Nanobody variants against the cyclin-dependent kinases regulatory subunit

The target is the cyclin-dependent kinases regulatory subunit: MSRQPRLLSSSERARLEEFQEAIHYSTRYSDDTFEYRHVMLPKNMLKAIPRDYFNSETGTLRILLEEEWRGLGITQSLGWEHYETHAPEPHILLFKRNK

The starting nanobody, numbered sequentially along its chain, is: EVQLLESGGGEVQPGGSLRLSCAASGFTFSISLMSWYRQAPGKQREWVSTINNADVDFYAESVKGRFTISRDNAKNTLYLQMSSLRAEDTAVYYCAAIGYIRVGGRPFKLPGGEYWGQGTLVTVKP

Backbone model:
Amino acid sequence: MSRQPRLLSSSERARLEEFQEAIHYSTRYSDDTFEYRHVMLPKNMLKAIPRDYFNSETGTLRILLEEEWRGLGITQSLGWEHYETHAPEPHILLFKRNK
Amino acid sequence: EVQLLESGGGEVQPGGSLRLSCAASGFTFSISLMSWYRQAPGKQREWVSTINNADVDFYAESVKGRFTISRDNAKNTLYLQMSSLRAEDTAVYYCAAIGYIRVGGRPFKLPGGEYWGQGTLVTVKP
């Protein structure tokens, strides 16, 4: 069985609403196997994300399930998978999908 | 080279407060991961708190609600405000960093893993 998503409460969603227009979506880039893109959240948005979405000792977002990152307000087509975190830029999420 | 220098430790009564400082140099402080750890006599070093470069703070369960991590990027200084101190908080407290430098606008991780200060002793009297 896959891991169960940690869904946001109504109040948690409400706190994130003000940041939605500030989410930035990169153009796509690719190698022989995958398409890639990154999504940049406003840094202040990170303070509104529940702490259990993070790896506490590293301060980075954990790898989020689709229902979880869609719940944050990230809007993108089907097939994208959050695959990597980047500690010096914790507000950047890296996505990949099959070509 | 990386230097981390802790200060602010000392003796305190139960329920008291202390503020620890860690002066840092040798890396780009504002993009680096900063943490506090502690080691009580006869025990393994344990994680206490971390702050990331978006100023999101994280705490071990044993200190939540009592300790506050913060940093001042202008002073290259990490802080730990400790309140409601208990005897089990007695330990040597260490500042730790995963250091990055910015070269050509991009962050590069310094080699050698985590860097550590020499520690500052906090004693909570029985």

All structures and binding effects here are predicted by computation, not measured in a laboratory.

Is the nanobody's L33V variant better, worse or tied with the starting design? Prediction: a tie. In CDR1, L33 rests against the target's T58, while the shorter valine only grazes target T58 and A87. The binder's Y37 gains a hydrogen bond to target E57, which may offset the looser packing. The starting design remains the parent, meaning the best design so far, on which each new variant is built.

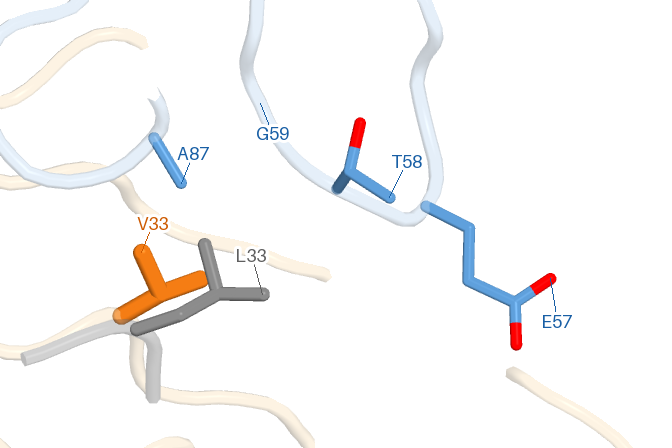
L33V near target E57, T58, G59 and A87, with the old side chain in gray, the new one in orange and target residues in blue. These views use one predicted model apiece and draw its polar contacts as dashes; the text counts only contacts that most of the models share.

Can the D55W variant out-bind the parent? Prediction: no, it falls short. The binder's D55, in CDR2, only brushes the target's K47, and with tryptophan there the complex cannot be modelled reliably. A negative charge near that lysine may be useful even without close contact.

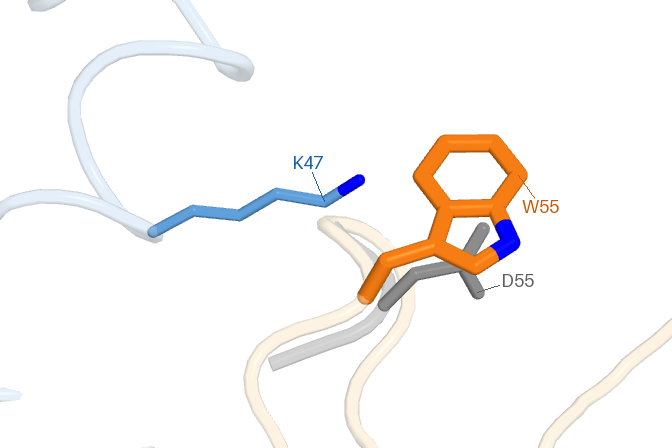
D55W beside target K47.

What is the likely effect of D55L? Prediction: likely a loss in binding. Leucine also gives no dependable pose to compare with aspartate's light touch on target K47. Two hydrophobic residues of different sizes both do worse, suggesting that the missing charge or polarity matters more than bulk. D55 stays.

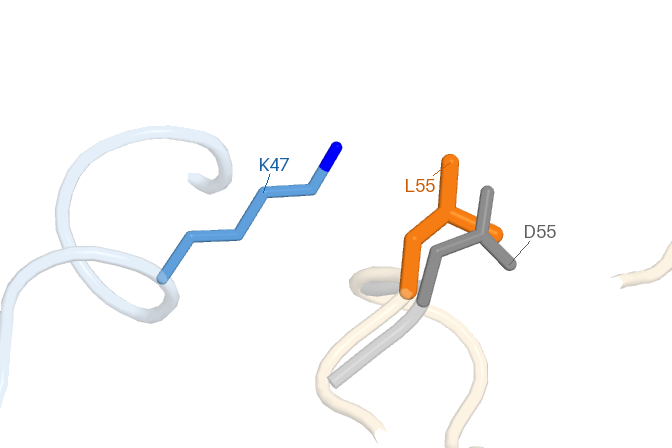
D55L beside target K47.

What is the call on N52Y: keep, cut or indifferent? Prediction: cut, as binding worsens sharply. N52 in CDR2 lies against the target's G59 and hydrogen bonds to its backbone. Glycine leaves its backbone accessible to a small polar partner, and a tyrosine ring is probably too large for that role, though the variant has no trustworthy pose to confirm it.

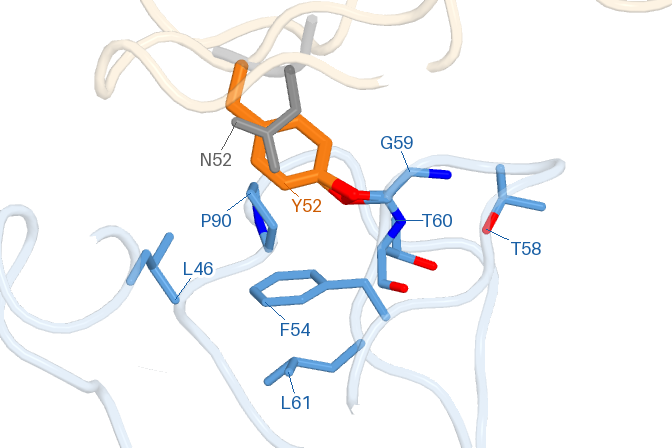
N52Y among target L46, F54, T58, G59, T60, L61 and P90.

Would N52V leave binding unaffected? Prediction: no, binding would drop steeply. The binder's placement is again uncertain. Valine is compact, so excess size cannot readily explain both losses. Its side chain cannot hydrogen bond to target G59, which suggests that the site needs asparagine's combination of shape and polarity.

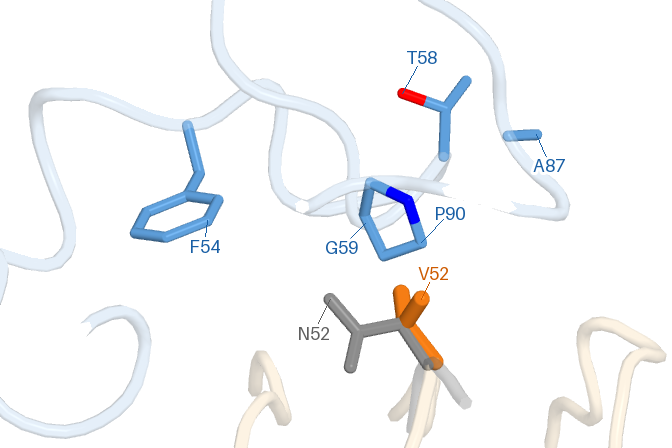
N52V, overlaid on the parent's pose, with target F54, T58, G59, A87 and P90.

Better, worse or a tie for F58L? Prediction: worse. The binder's F58 nestles among the target's R51, F54, S56 and G59. Leucine yields no convincing pose. It is still hydrophobic, but probably cannot cover this patch as a broad, flat ring does.

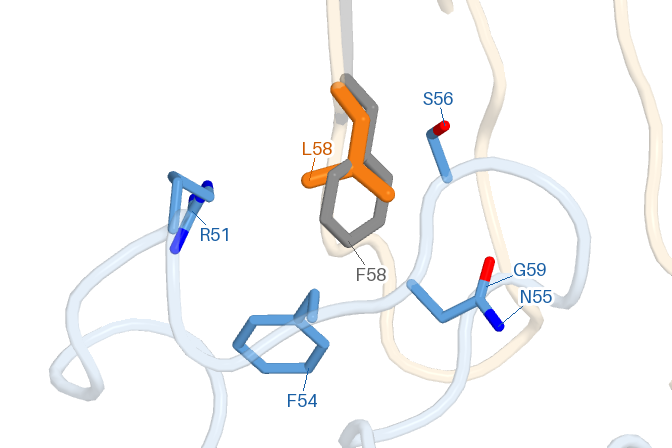
F58L with target R51, F54, N55, S56 and G59.

Can S35T bind more tightly than the parent? Prediction: no, it ties. Serine and threonine at this CDR1 position both just reach the target's E57. The hydroxyl is preserved and the extra methyl group appears to add little, so S35 stays.

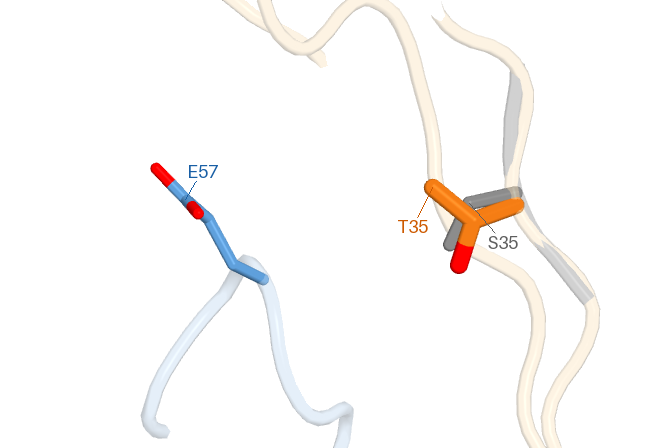
S35T beside target E57.

What is P107A likely to do? Prediction: likely no real change in binding. Proline at this CDR3 position sits against the target's P88, and so does alanine. The binder's proline ring seems unnecessary for that contact, but removing it brings no benefit, and the parent stands.

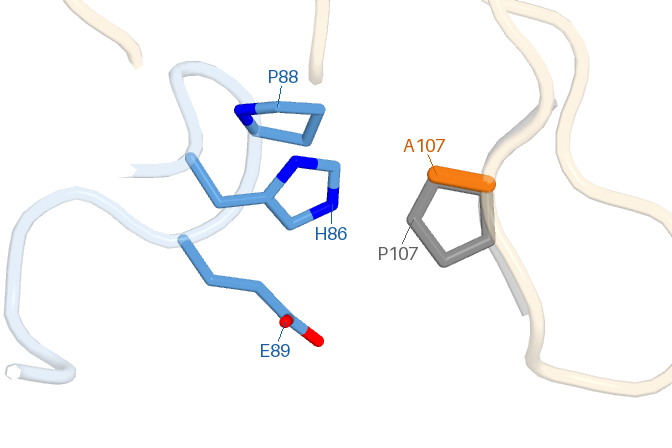
P107A with target H86, P88 and E89.

Keep, cut or indifferent on N53L together with A54Y? Prediction: cut, because binding worsens. In the parent's CDR2, N53 hydrogen bonds to the backbone of target P88 and touches target P90, while A54 meets the target's K43 and L46. The variant cannot be placed with confidence. Either larger side chain could crowd the interface, and their effects cannot be separated.

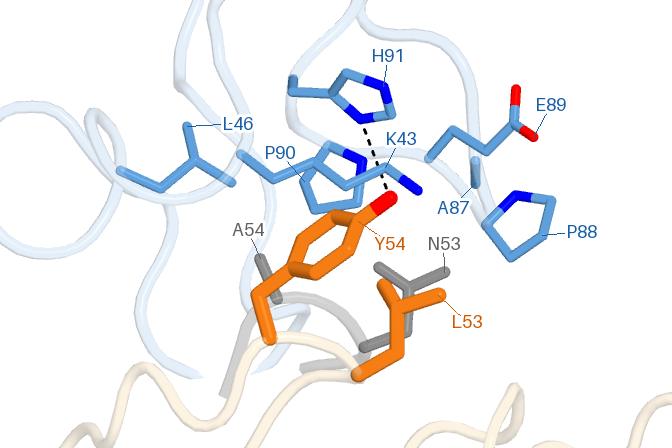
N53L and A54Y with target K43, L46, A87, P88, E89, P90 and H91.

Is it true that V56T would make no difference? Prediction: no, binding would drop. V56 in CDR2 leans on the target's helical residues L46, K47 and R51. Threonine has nearly the same shape but trades a methyl for a hydroxyl. No reliable pose emerges, though leucine and the carbon stems of lysine and arginine plausibly prefer a nonpolar neighbor.

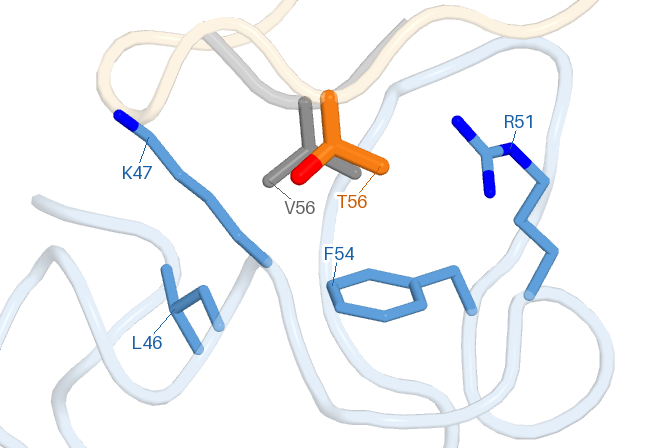
V56T with target L46, K47, R51 and F54.

How does V56E rate: better, worse or a tie? Prediction: far worse. Glutamate might seem a natural partner for the target's K47 and R51, yet the variant has no well-defined pose. Together with the threonine result, this suggests that valine's hydrophobic packing matters more here than the nearby positive charges. V56 stays.

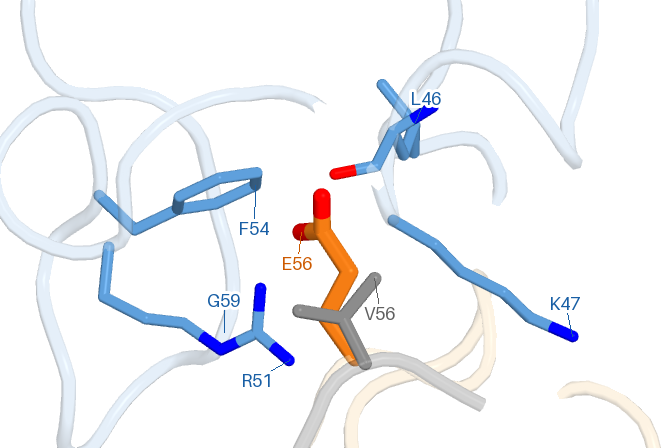
V56E, overlaid on the parent's pose, with target L46, K47, R51, F54 and G59.

Can the P107Y variant out-bind the parent? Prediction: yes, by a wide margin. Where proline touches only the target's P88, tyrosine spreads across H86, P88 and E89, and this broader coverage of the loop probably drives the gain. Binder V56 also picks up target F54, and binder Y100 picks up target A87. Meanwhile, the binder's W47 and T50 lose their contacts with target E57, including T50's hydrogen bond to its backbone. This variant becomes the parent.

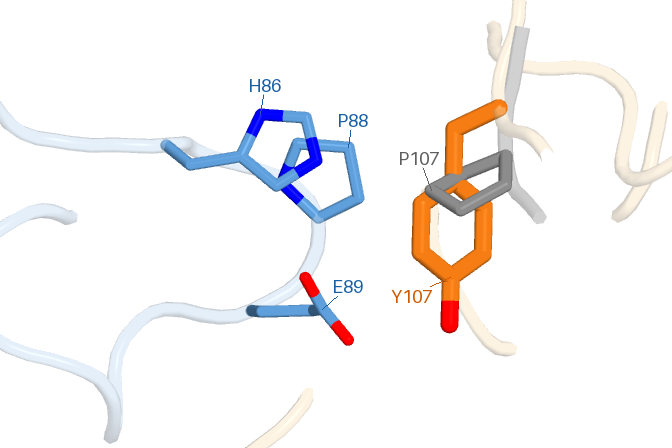
P107Y with target H86, P88 and E89.

What is the likely effect of Y107R? Prediction: likely a large loss in binding. Arginine keeps contact with the target's E89, without forming a salt bridge, and gives up H86 and P88. Elsewhere, binder N53 loses its hydrogen bond to target P88, and the recently added contacts with target F54 and A87 disappear. Binder Y37, W47 and T50 engage target E57, but that apparently cannot make up for the aromatic face. Y107 stays.

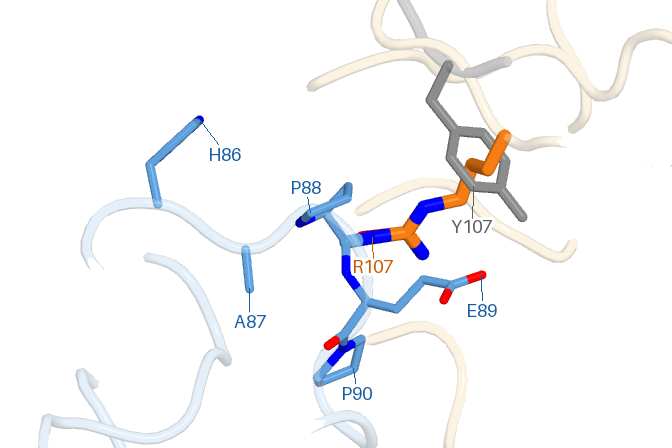
Y107R with target H86, A87, P88, E89 and P90.

What is the call on T50S: keep, cut or indifferent? Prediction: cut, as binding worsens greatly. In this parent, T50 in CDR2 only skims the target's S56, and serine does the same. The contacts do not explain why one methyl group matters so much.

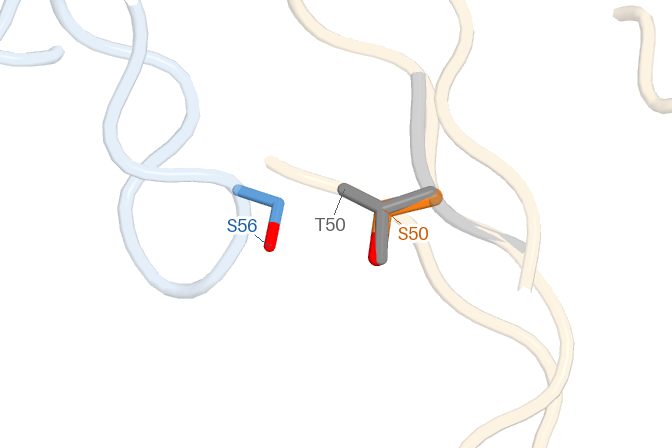
T50S beside target S56.

Would N53A leave binding unaffected? Prediction: no, binding would rise. Alanine gives up asparagine's hydrogen bond to the backbone of target P88 and instead fits against both P88 and P90. The binder's I31 now reaches target P88, and its N52 reaches target P90. A small nonpolar side chain may let the binder settle closer to these proline rings, outweighing the lost bond. N53A is carried forward.

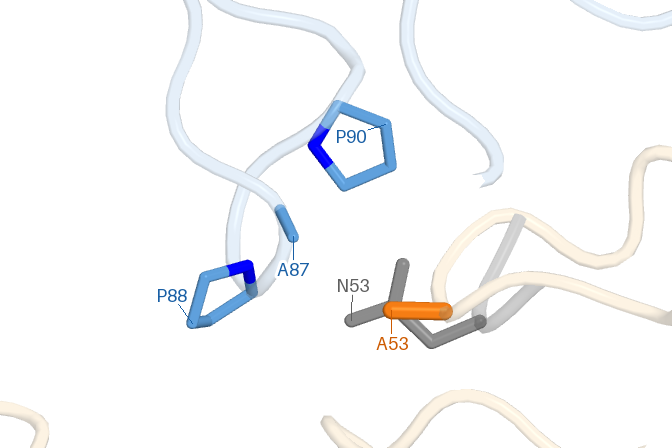
N53A with target A87, P88 and P90.

Better, worse or a tie for the binder's D57E? Prediction: a tie. Aspartate makes both a backbone hydrogen bond and a salt bridge with the target's R51. Glutamate keeps only the hydrogen bond, so the salt bridge seems dispensable, at least while the negative charge remains. The parent retains D57.

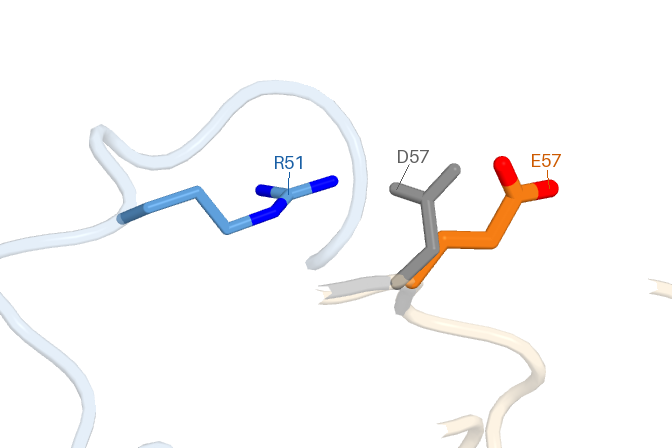
D57E beside target R51.

Can L33V combined with E114R out-bind the parent? Prediction: yes, it can. Valine preserves leucine's contact with target T58. In CDR3, E114 has no consistent partner, whereas arginine lightly touches the target's E57 and T58. Binder Y37 now lies against target E57 and hydrogen bonds to it, and binder T50 regains its bond to that residue's backbone, while binder A54 loses target K43.

Reversing a negative charge near the target's glutamate is a plausible benefit. However, L33V's earlier tie comes from a different parent and E114R is untested alone, so the credit belongs to the pair. Both replacements enter the parent.

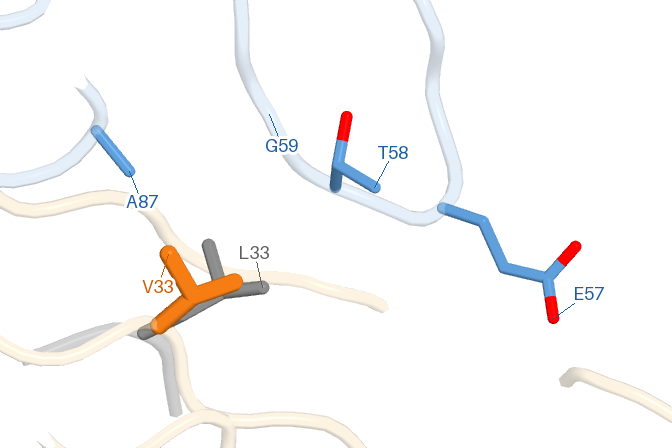
L33V with target E57, T58, G59 and A87.

What are I31V and N52I likely to do together? Prediction: likely a large loss in binding. Valine at binder position 31 still meets target P88. Isoleucine at 52 still meets target G59 and P90 but cannot make the hydrogen bond to G59. Binder A53 loses target P88 and binder V56 loses target R51, although binder R114 gains a salt bridge to target E57. The earlier N52 results make the missing hydrogen bond a suspect, but I31V cannot be cleared. Neither replacement is kept.

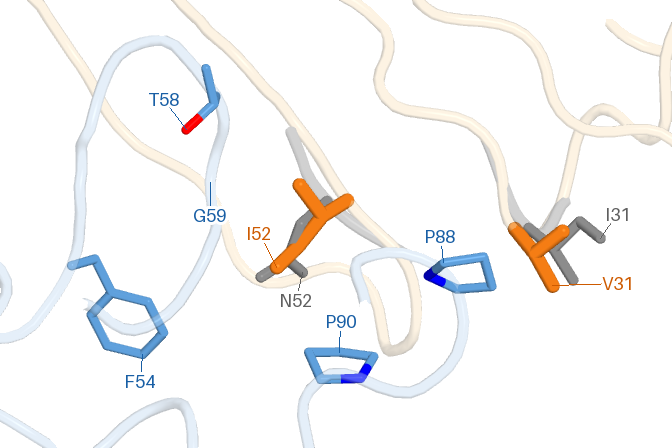
I31V and N52I with target F54, T58, G59, P88 and P90.

Keep, cut or indifferent on T50K with D57W? Prediction: cut, because binding falls sharply. Binder T50 rests on target E57 and bonds to its backbone, while lysine bonds to the backbones of target S56 and E57 without that packing. Tryptophan keeps the backbone hydrogen bond to target R51 but loses the salt bridge. Binder V33 parts from target T58 and binder Y37 from target E57, though binder V56 gains target F54. The larger side chains may unsettle their neighbors, with either or both responsible. The parent is unchanged.

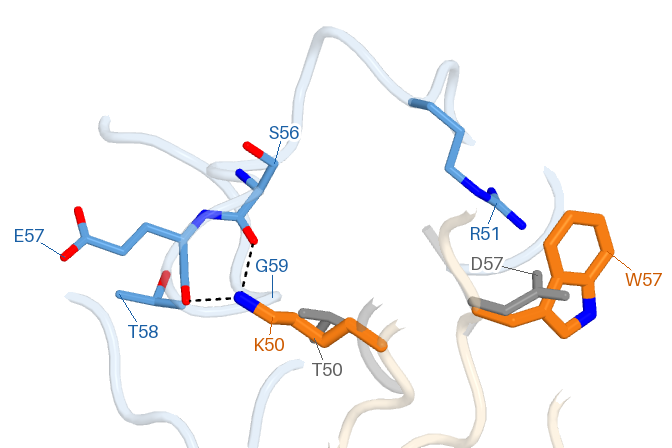
T50K and D57W with target R51, S56, E57, T58 and G59.

The best design overall carries L33V, N53A, P107Y and E114R. Its interface is modelled with confidence, and it is predicted to bind far better than the start.

Its sequence is: EVQLLESGGGEVQPGGSLRLSCAASGFTFSISVMSWYRQAPGKQREWVSTINAADVDFYAESVKGRFTISRDNAKNTLYLQMSSLRAEDTAVYYCAAIGYIRVGGRYFKLPGGRYWGQGTLVTVKP

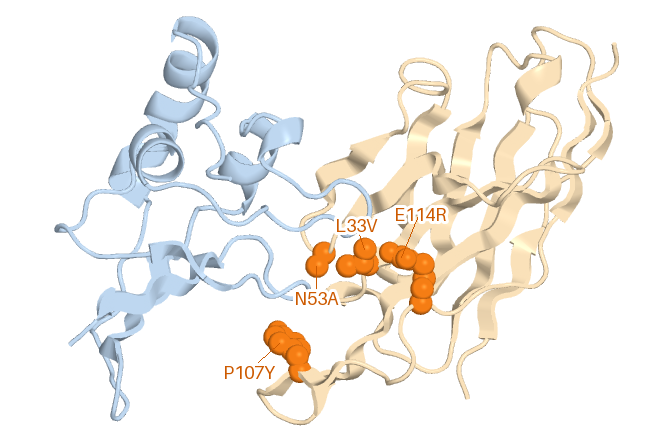
The whole final complex, with the target in pale blue, the binder in pale orange and side chains that differ from the start as orange spheres.

So what does this target want from a binder? Along the target's loop from H86 to P90, the predictions favor a broad aromatic side chain at binder position 107, where tyrosine far outperforms proline and arginine, and alanine merely matches proline. They also favor a small nonpolar alanine at 53, with binder I31 and Y100 adding packing on the same loop.

On the target's stretch from L46 to G59, CDR2 carries much of the interface. The predictions favor asparagine at binder position 52 for its hydrogen bond to the target's backbone, hydrophobic valine at 56, an aromatic ring at 58 and threonine at 50. Aspartate is preferred at 55, and either acidic residue serves at 57. The framework's Y37 and W47 help hold the target's E57, and binder V33 and R114 are favored as a pair nearby.

The predictions argue against replacing the binder's N52, making 56 polar or charged, making 55 hydrophobic, shrinking F58 or T50, or putting arginine at 107. They also disfavor the bulkier pairs N53L with A54Y and T50K with D57W. An opposite charge nearby on the target appears to be a poor reason to give up a side chain that already packs well.